Designing a minibinder against a Rhizobium Knr4/Smi1-like protein

The target is a Knr4/Smi1-like domain-containing protein from Rhizobium.

Target sequence: MARRARTPRSFPIYREPASLEQITQAEREIGVQFHPDLYALLSFTNVATSRSPSIAGAFGLMTLDEMVSTYKFLLEEFPGGKSVENPNHAPIDAGAGVRPVWWWPKWIPFMENGGGDYLCVDMDPTSSGNLGQIVIYYHDETFRRKDAQGIGEMFARIADGLETGTYTFNLDQGMIAKR

Starting binder sequence: MPFPYSDLSEEEREEAFEVLVYYLIIGLYKELPDPELMQKVLKFMSDYYEKRPSLEDEEEFLKAFKEFAEENLPPEDAEAAIEIMKRFLKRFLE

Predicted starting complex, target first:
Amino acid sequence: MARRARTPRSFPIYREPASLEQITQAEREIGVQFHPDLYALLSFTNVATSRSPSIAGAFGLMTLDEMVSTYKFLLEEFPGGKSVENPNHAPIDAGAGVRPVWWWPKWIPFMENGGGDYLCVDMDPTSSGNLGQIVIYYHDETFRRKDAQGIGEMFARIADGLETGTYTFNLDQGMIAKR
Amino acid sequence: MPFPYSDLSEEEREEAFEVLVYYLIIGLYKELPDPELMQKVLKFMSDYYEKRPSLEDEEEFLKAFKEFAEENLPPEDAEAAIEIMKRFLKRFLE
């Protein structure tokens, strides 16, 4: 299983950011309304054509096509949605605010680590959760934890780490990592 | 510039510069989550790198970014963006 997928590049990083039409098409194909913060993030990154580096630990932004194909794969593998049992019959260990299921059709994957794990925007948390909270989907673990209250809190945490030197760029792995 | 650009392949230099851009996106999102502002900054970064495919002169880069920000952003947004870039560039090059 790959540690990190990397797309070769022949020219600098800026390309046309995803258009509203491209984002709206992905939203339509997924069939779940995107959180406004997800719309904002997608509108000023170049994820229409390229992944980002690993900017949240081992996780980086997926392309729009990858978000759609990953969502459809998960929906197909775990149909029925709201009460999908985990494939190994082990109990789900869900954190506060997170539905105790293996996967949920209202979890929108938007970041990946190349190993089958995803950060998802949760559009249907339990009553103790926050709309738009970030949930980690592990392909081989029963833990389902809230990583952040939302995209804004997640990025603020990373920004604080970069500013204090807790996080730095790891050239050998091409990612932002703890020092 | 202390970052080891002399040891990097062309692909590694592009990747390192892309990471710097994402540092800036993360920092700006925290303080200035304005998509139009973000797109202007991203355009500047791309144009700068296309003409100068290296960060060998950190002072020259910061001067260019400051001039861009003061000419193209509202004054308080320009001040914030410049300060964010200074902090992140420092950490990126450590």

All structures and effects described here are computed predictions, not experimental measurements.

Round 1. In the binder's first helix, Glu15 forms a salt bridge with target Arg6, and Phe17 grazes target Ile13. What do Glu15Phe and Phe17Tyr do to the starting design, the first incumbent? Result: The pair is expected to hurt badly. Phe15 reaches a patch around target Phe169, Leu171 and Ile176, and Tyr17 rests on Ile13, but binder Glu18 and Val19 leave target Pro53. The new packing may come at the expense of the helix's original seating.

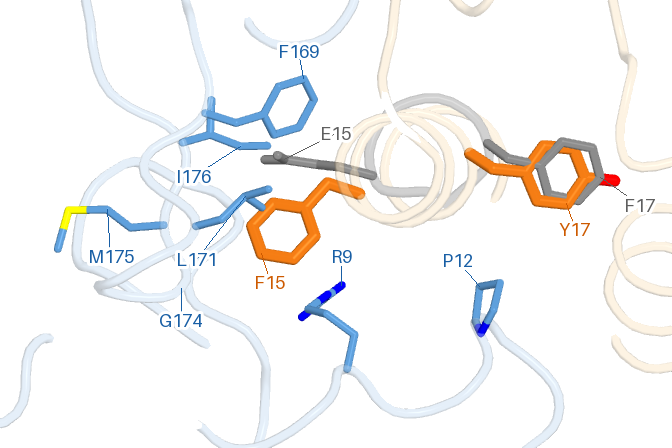
Glu15Phe and Phe17Tyr near target Arg9, Phe169 and Leu171, with old side chains in gray overlaid on the new pose, new ones in orange and target residues in blue. Each close-up shows one of several predicted models, with close polar atoms joined by dashes; a bond that most other predictions lack is treated as absent in the text.

Round 2. Ser46, in the second helix, brushes target Phe11, Pro12 and Tyr14, while Met85, in the fourth, has no lasting target contact. How do Ser46Val and Met85Ala fare? Result: They are expected to help, and this design becomes the incumbent. Val46 only skims target Arg15, and Ala85 stays clear. Binder Tyr22 gains target Thr45, and Tyr23 gains packing and a backbone hydrogen bond with target Ile55, so the benefit may be indirect.

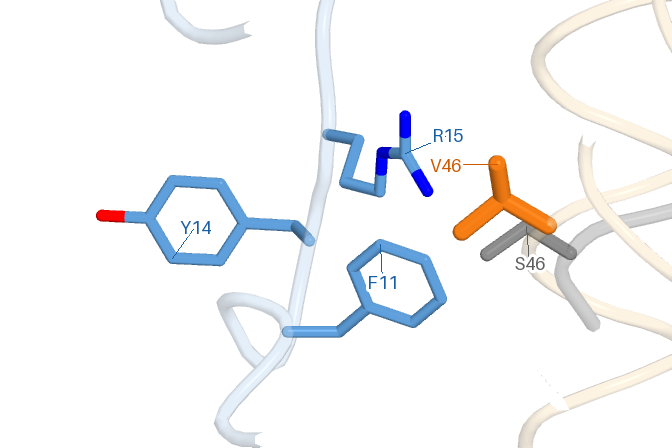
Ser46Val beside target Phe11, Tyr14 and Arg15.

Round 3. On the first helix, Glu14 pairs with target Arg9 and touches Phe11, while Tyr22 nestles among target Thr45, Ser52, Pro53, Ile55 and Leu61. What follows from Glu14Trp with Tyr22Asn? Result: The combination is expected to hurt severely. Trp14 lies against target Ser10 and Phe11, Asn22 keeps only Ile55, and the binder moves. A small amide probably cannot fill the ring's place, though the salt bridge is gone too.

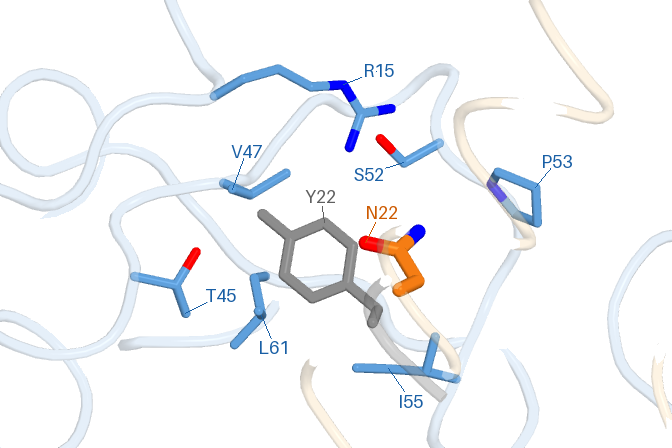
Tyr22Asn among target Thr45, Ser52, Pro53, Ile55 and Leu61.

Round 4. Arg87, in the fourth helix, lightly touches target Glu163. What if Arg87Pro accompanies Glu14Gln, at the partner of target Arg9? Result: These substitutions are expected to hurt greatly. Gln14 retains only target Phe11, and Pro87 makes no lasting contact. Proline lacks the backbone hydrogen that a helix needs, so it may distort this one.

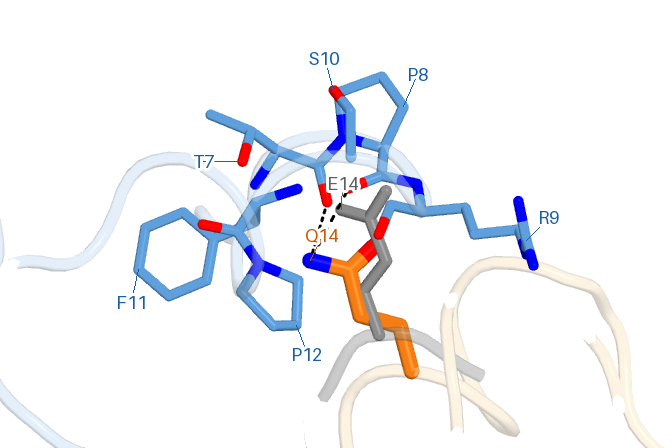
Glu14Gln near target Arg9, Ser10 and Phe11.

Round 5. Phe88, also in the fourth helix, leans on target Leu162. How does Phe88Ile do alongside Glu14Gln, again at the Arg9 salt bridge? Result: This is expected to hurt. Gln14 merely brushes target Arg9, and Ile88 trades Leu162 for Glu163. Either the lost charge pair or the lost hydrophobic partner could be responsible.

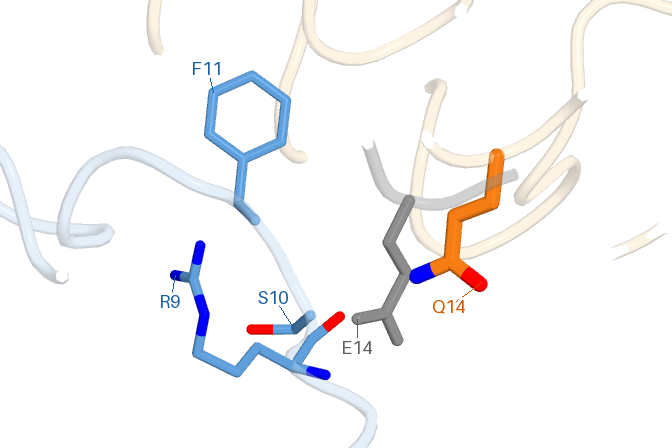
Glu14Gln beside target Arg9 and Phe11.

Round 6. Pro2 sits in a loop without a regular target partner, while Glu18, on the first helix, contacts target Phe11 and Pro53 and pairs with Arg15. What comes of Pro2Lys and Glu18Ala? Result: The changes are expected to hurt. Lys2 finds no partner, and Ala18 keeps only Phe11. Alanine's short, uncharged side chain probably leaves the target's Pro53 loop less well held.

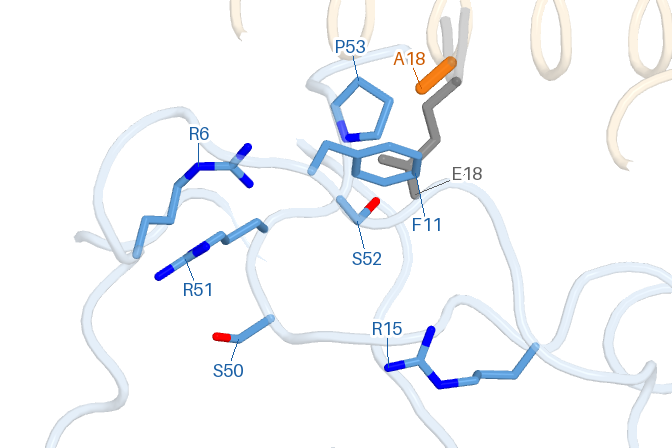
Glu18Ala near target Phe11, Arg15 and Pro53.

Round 7. Tyr29, late in the first helix, rests against target Phe44, and Glu14 still meets target Arg9 and Phe11. What is the effect of Glu14Phe with Tyr29Leu? Result: They are expected to hurt considerably. Phe14 touches target Arg6 and Phe11, and Leu29 keeps Phe44, but the binder repositions, bringing its Arg91 close to the like-charged target Arg179. Leucine may be a poor stand-in for the ring, although neither substitution is isolated.

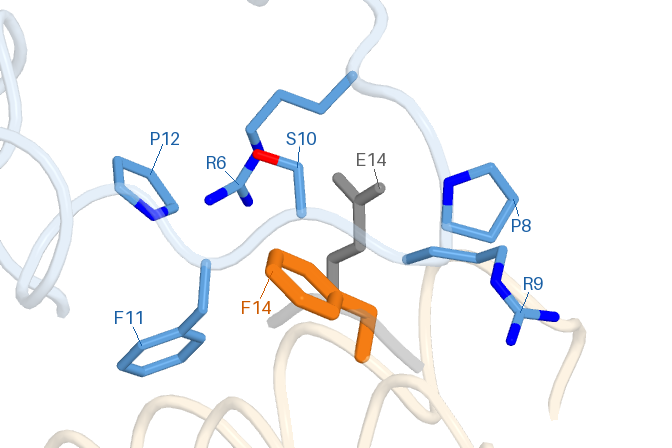
Glu14Phe near target Arg6, Arg9 and Phe11.

Round 8. Glu15 now touches target Leu171, and Met38, in the second helix, contacts target Phe44. Do Glu15Met and Met38Ile matter? Result: They are expected to make little difference, and the incumbent stays. Met15 adds target Phe169 and Gly174, while Ile38 preserves the Phe44 contact. Both sites appear to tolerate these hydrophobic side chains.

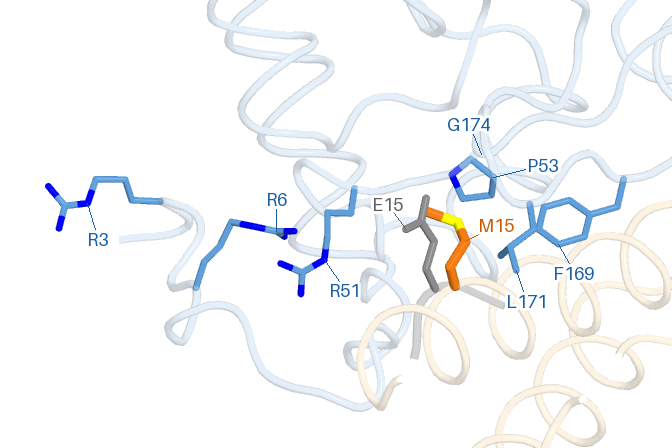
Glu15Met beside target Phe169, Leu171 and Gly174.

Round 9. On the first helix, Glu18 pairs with target Arg15, and Lys30 pairs with target Asp160 while touching Ala156. What happens with Glu18Arg and Lys30Glu? Result: The reversals are expected to hurt heavily. No reliable bound arrangement emerges, so the new contacts are unknown. Each substitution would put like charges where a salt bridge stood, a plausible cause.

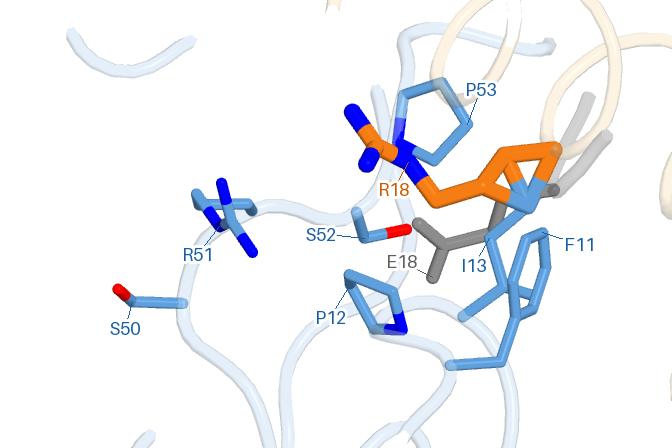
Glu18Arg near target Phe11, Arg51 and Pro53.

Round 10. Leu42, in the second helix, touches target Pro17, and Phe88 touches target Leu162. Where do Leu42Val and Phe88Leu lead? Result: Together they are expected to help, giving a new incumbent. Val42 just reaches target Phe44, and Leu88 retains Leu162, unlike the earlier isoleucine. Binder Tyr23 exchanges target Ile55 for Ile176 and a hydrogen bond to the Phe169 backbone, while binder Ile26 picks up Ile55. The smaller side chains may let the first helix settle better.

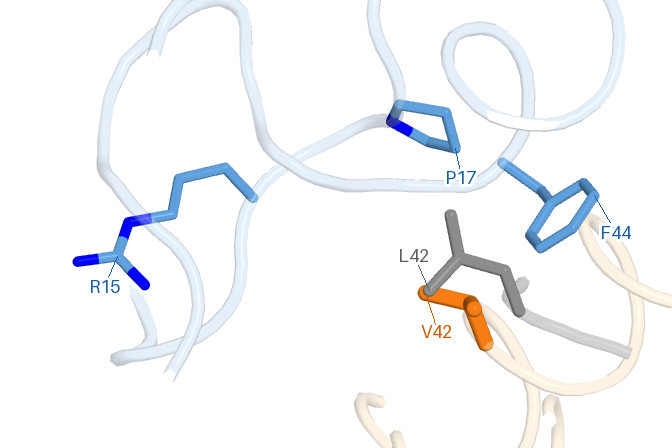
Leu42Val near target Arg15, Pro17 and Phe44.

Round 11. Glu14 now rests on target Ile13, while Tyr23 contacts target Leu162, Phe169 and Ile176 and makes that backbone hydrogen bond. How do Glu14Gln and Tyr23Trp compare? Result: They are expected to hurt. Gln14 skims target Arg9, and Trp23 keeps the packing and adds Thr168 but loses the hydrogen bond. Extra ring surface probably does not compensate for tyrosine's hydroxyl.

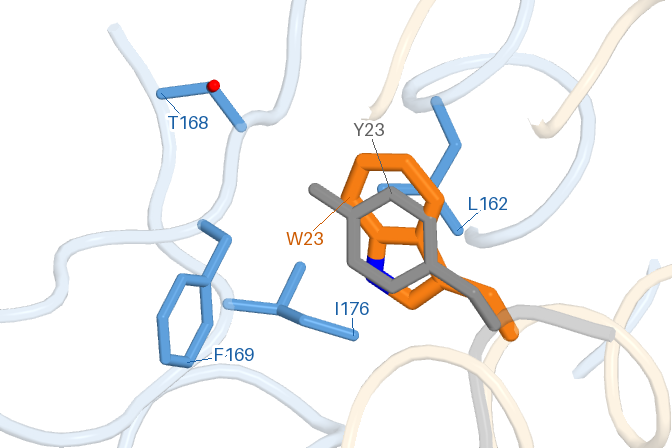
Tyr23Trp against target Leu162, Thr168, Phe169 and Ile176.

Round 12. In the first helix, Val21 has no persistent target contact, and Gly27 grazes target Ala159. What do Val21Ile and Gly27Asn bring? Result: The pair is expected to hurt sharply. Ile21 reaches target Phe11 and Asn27 presses on Ala159, but the binder is displaced, and its Ile25 leaves target Phe44. There may be little room for a side chain at position 27.

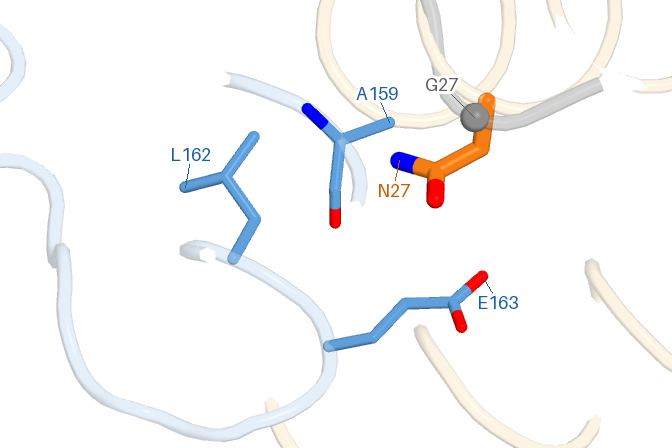
Gly27Asn facing target Ala159, Leu162 and Glu163.

Round 13. Glu15 now lacks a stable partner, while Ile26, on the same helix, fits among target Ile55, Phe155, Ile158 and Ala159. What about Glu15Met with Ile26Phe? Result: This is expected to hurt a great deal. Met15 touches target Gly174, Phe26 keeps only Ile55 and Phe155, and the binder sits differently. Since Met15 appears tolerated in round 8, a poorly fitting ring at 26 is the likelier cause.

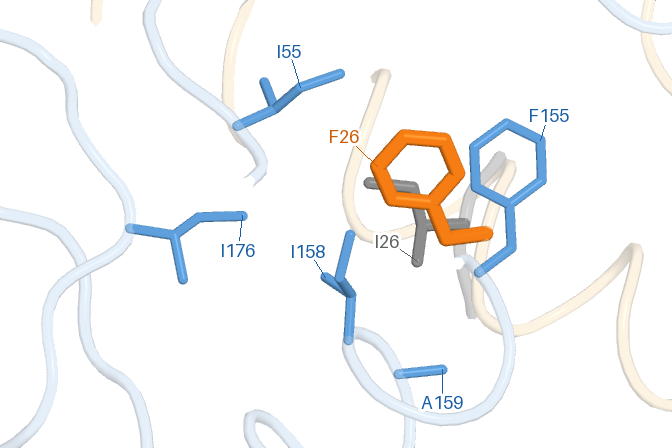
Ile26Phe among target Ile55, Phe155, Ile158 and Ala159.

Round 14. Early in the first helix, Arg13 makes no lasting target contact, and Glu14 touches target Ile13. How do Arg13Trp and Glu14Phe perform? Result: They are expected to be roughly neutral, leaving the incumbent in place. Both rings meet target Phe11, while binder Leu8 loses target Leu171 and Tyr29 loses target Phe155. The gains and losses may cancel.

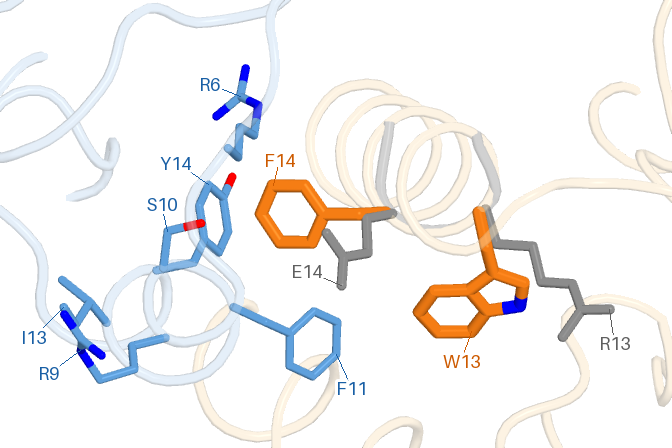
Arg13Trp and Glu14Phe near target Arg9, Phe11 and Ile13.

Round 15. Glu18 lies against target Pro53, and Glu15 remains unpartnered. What do Glu15Met and Glu18Ala do together? Result: They are expected to hurt. Met15 takes over Pro53, and Ala18 meets target Phe11 and Ile13. As in round 6, binder Tyr22 loses target Thr45 and Ser52, suggesting that Glu18 helps keep this region seated.

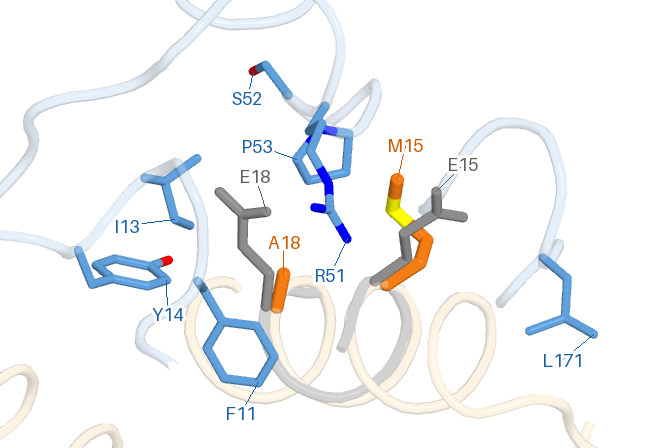
Glu15Met and Glu18Ala near target Phe11, Ile13 and Pro53.

Round 16. Phe17 brushes target Ile13, and Tyr29 contacts target Phe44 and Phe155. What is the outcome of Phe17Leu with Tyr29Arg? Result: The substitutions are expected to hurt markedly. Leu17 meets target Phe11, Arg29 keeps only Phe44, and binder Tyr23 loses its hydrogen bond. This aromatic patch probably prefers a ring at 29, consistent with round 7.

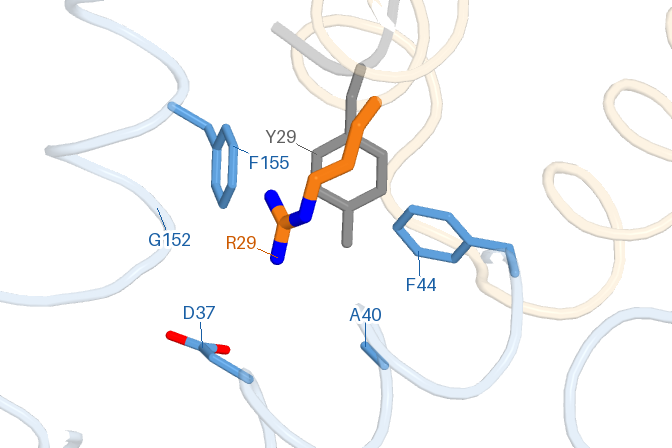
Tyr29Arg near target Phe44 and Phe155.

Round 17. Tyr22 spans target Thr45, Ser52, Pro53, Ile55 and Leu61, next to Ile26 in its pocket of target Ile55, Phe155, Ile158 and Ala159. How do Tyr22Phe and Ile26Leu fare? Result: They are expected to hurt badly. The binder slides, with Phe22 exchanging Thr45, Ser52 and Pro53 for Phe155 and a backbone hydrogen bond to target Tyr14. Leu26 loses Ile55 and Ala159. The hydroxyl, isoleucine's branching or both may be needed for the fit.

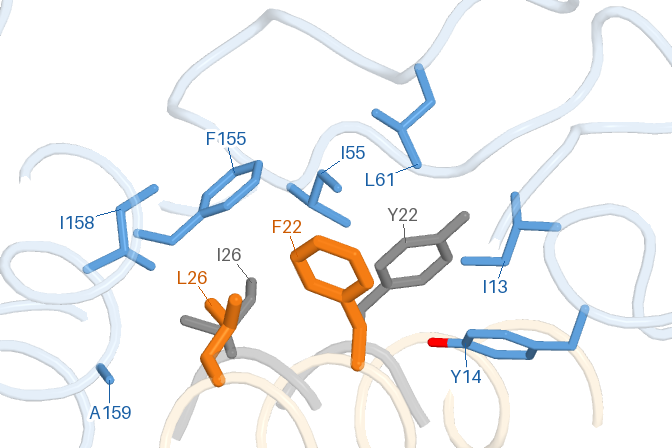
Tyr22Phe and Ile26Leu near target Tyr14, Ile55, Leu61 and Phe155.

Round 18. Lys30 now only skims target Ala156, and Glu50, in the second helix, has no regular partner. What do Lys30Tyr and Glu50Trp produce? Result: They are expected to hurt severely. The binder can no longer be placed reliably, and the sparse earlier contacts do not explain why.

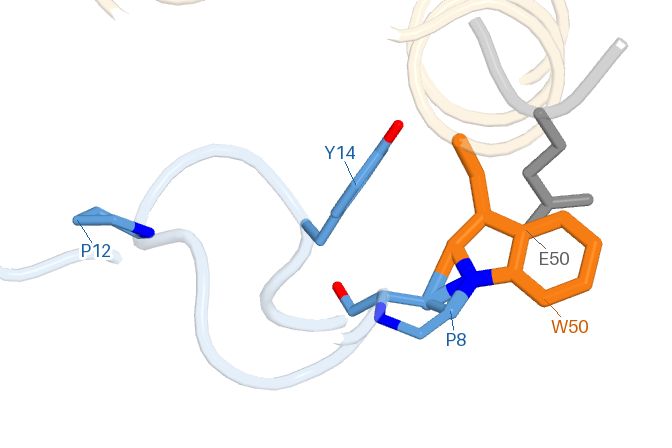
Glu50Trp near target Pro8, Pro12 and Tyr14.

The best design is the incumbent from round 10, carrying Leu42Val, Ser46Val, Met85Ala and Phe88Leu. It is predicted to be much better than the start, with a confidently modelled interface.

Final binder sequence: MPFPYSDLSEEEREEAFEVLVYYLIIGLYKELPDPELMQKVVKFMVDYYEKRPSLEDEEEFLKAFKEFAEENLPPEDAEAAIEIAKRLLKRFLE

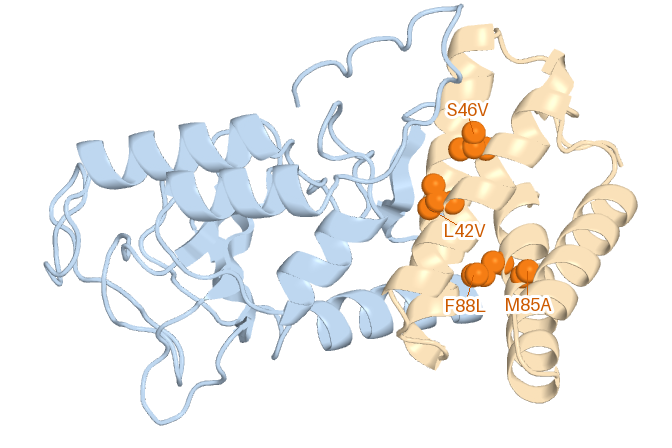
The final complex, with the target pale blue, the binder pale orange and the side chains that differ from the start as orange spheres.

The predictions favor an interface built around the binder's first helix. It needs tyrosine at 22 against target Pro53, Ile55 and Leu61, tyrosine at 23 to hydrogen bond with the target's Phe169 backbone, isoleucine at 26 against target Phe155 and Ile158, and a ring at 29 beside target Phe44. Glutamate at 18 and glycine at 27 also seem worth keeping.

The flanking helices appear to suit modest nonpolar side chains: valine at 42 and 46, alanine at 85 and leucine at 88, facing target Leu162. Binder Gln39 and Arg91 hydrogen bond to the backbones of target Ser43 and Glu163 respectively, and Arg87 forms a salt bridge with Glu163.

The predictions argue against reshaping the first helix's central side chains, reversing charges at 18 and 30, or placing proline in the fourth helix. Extra rings near target Phe11 bring no expected gain. Because every round changes two residues, these single-position preferences remain inferences.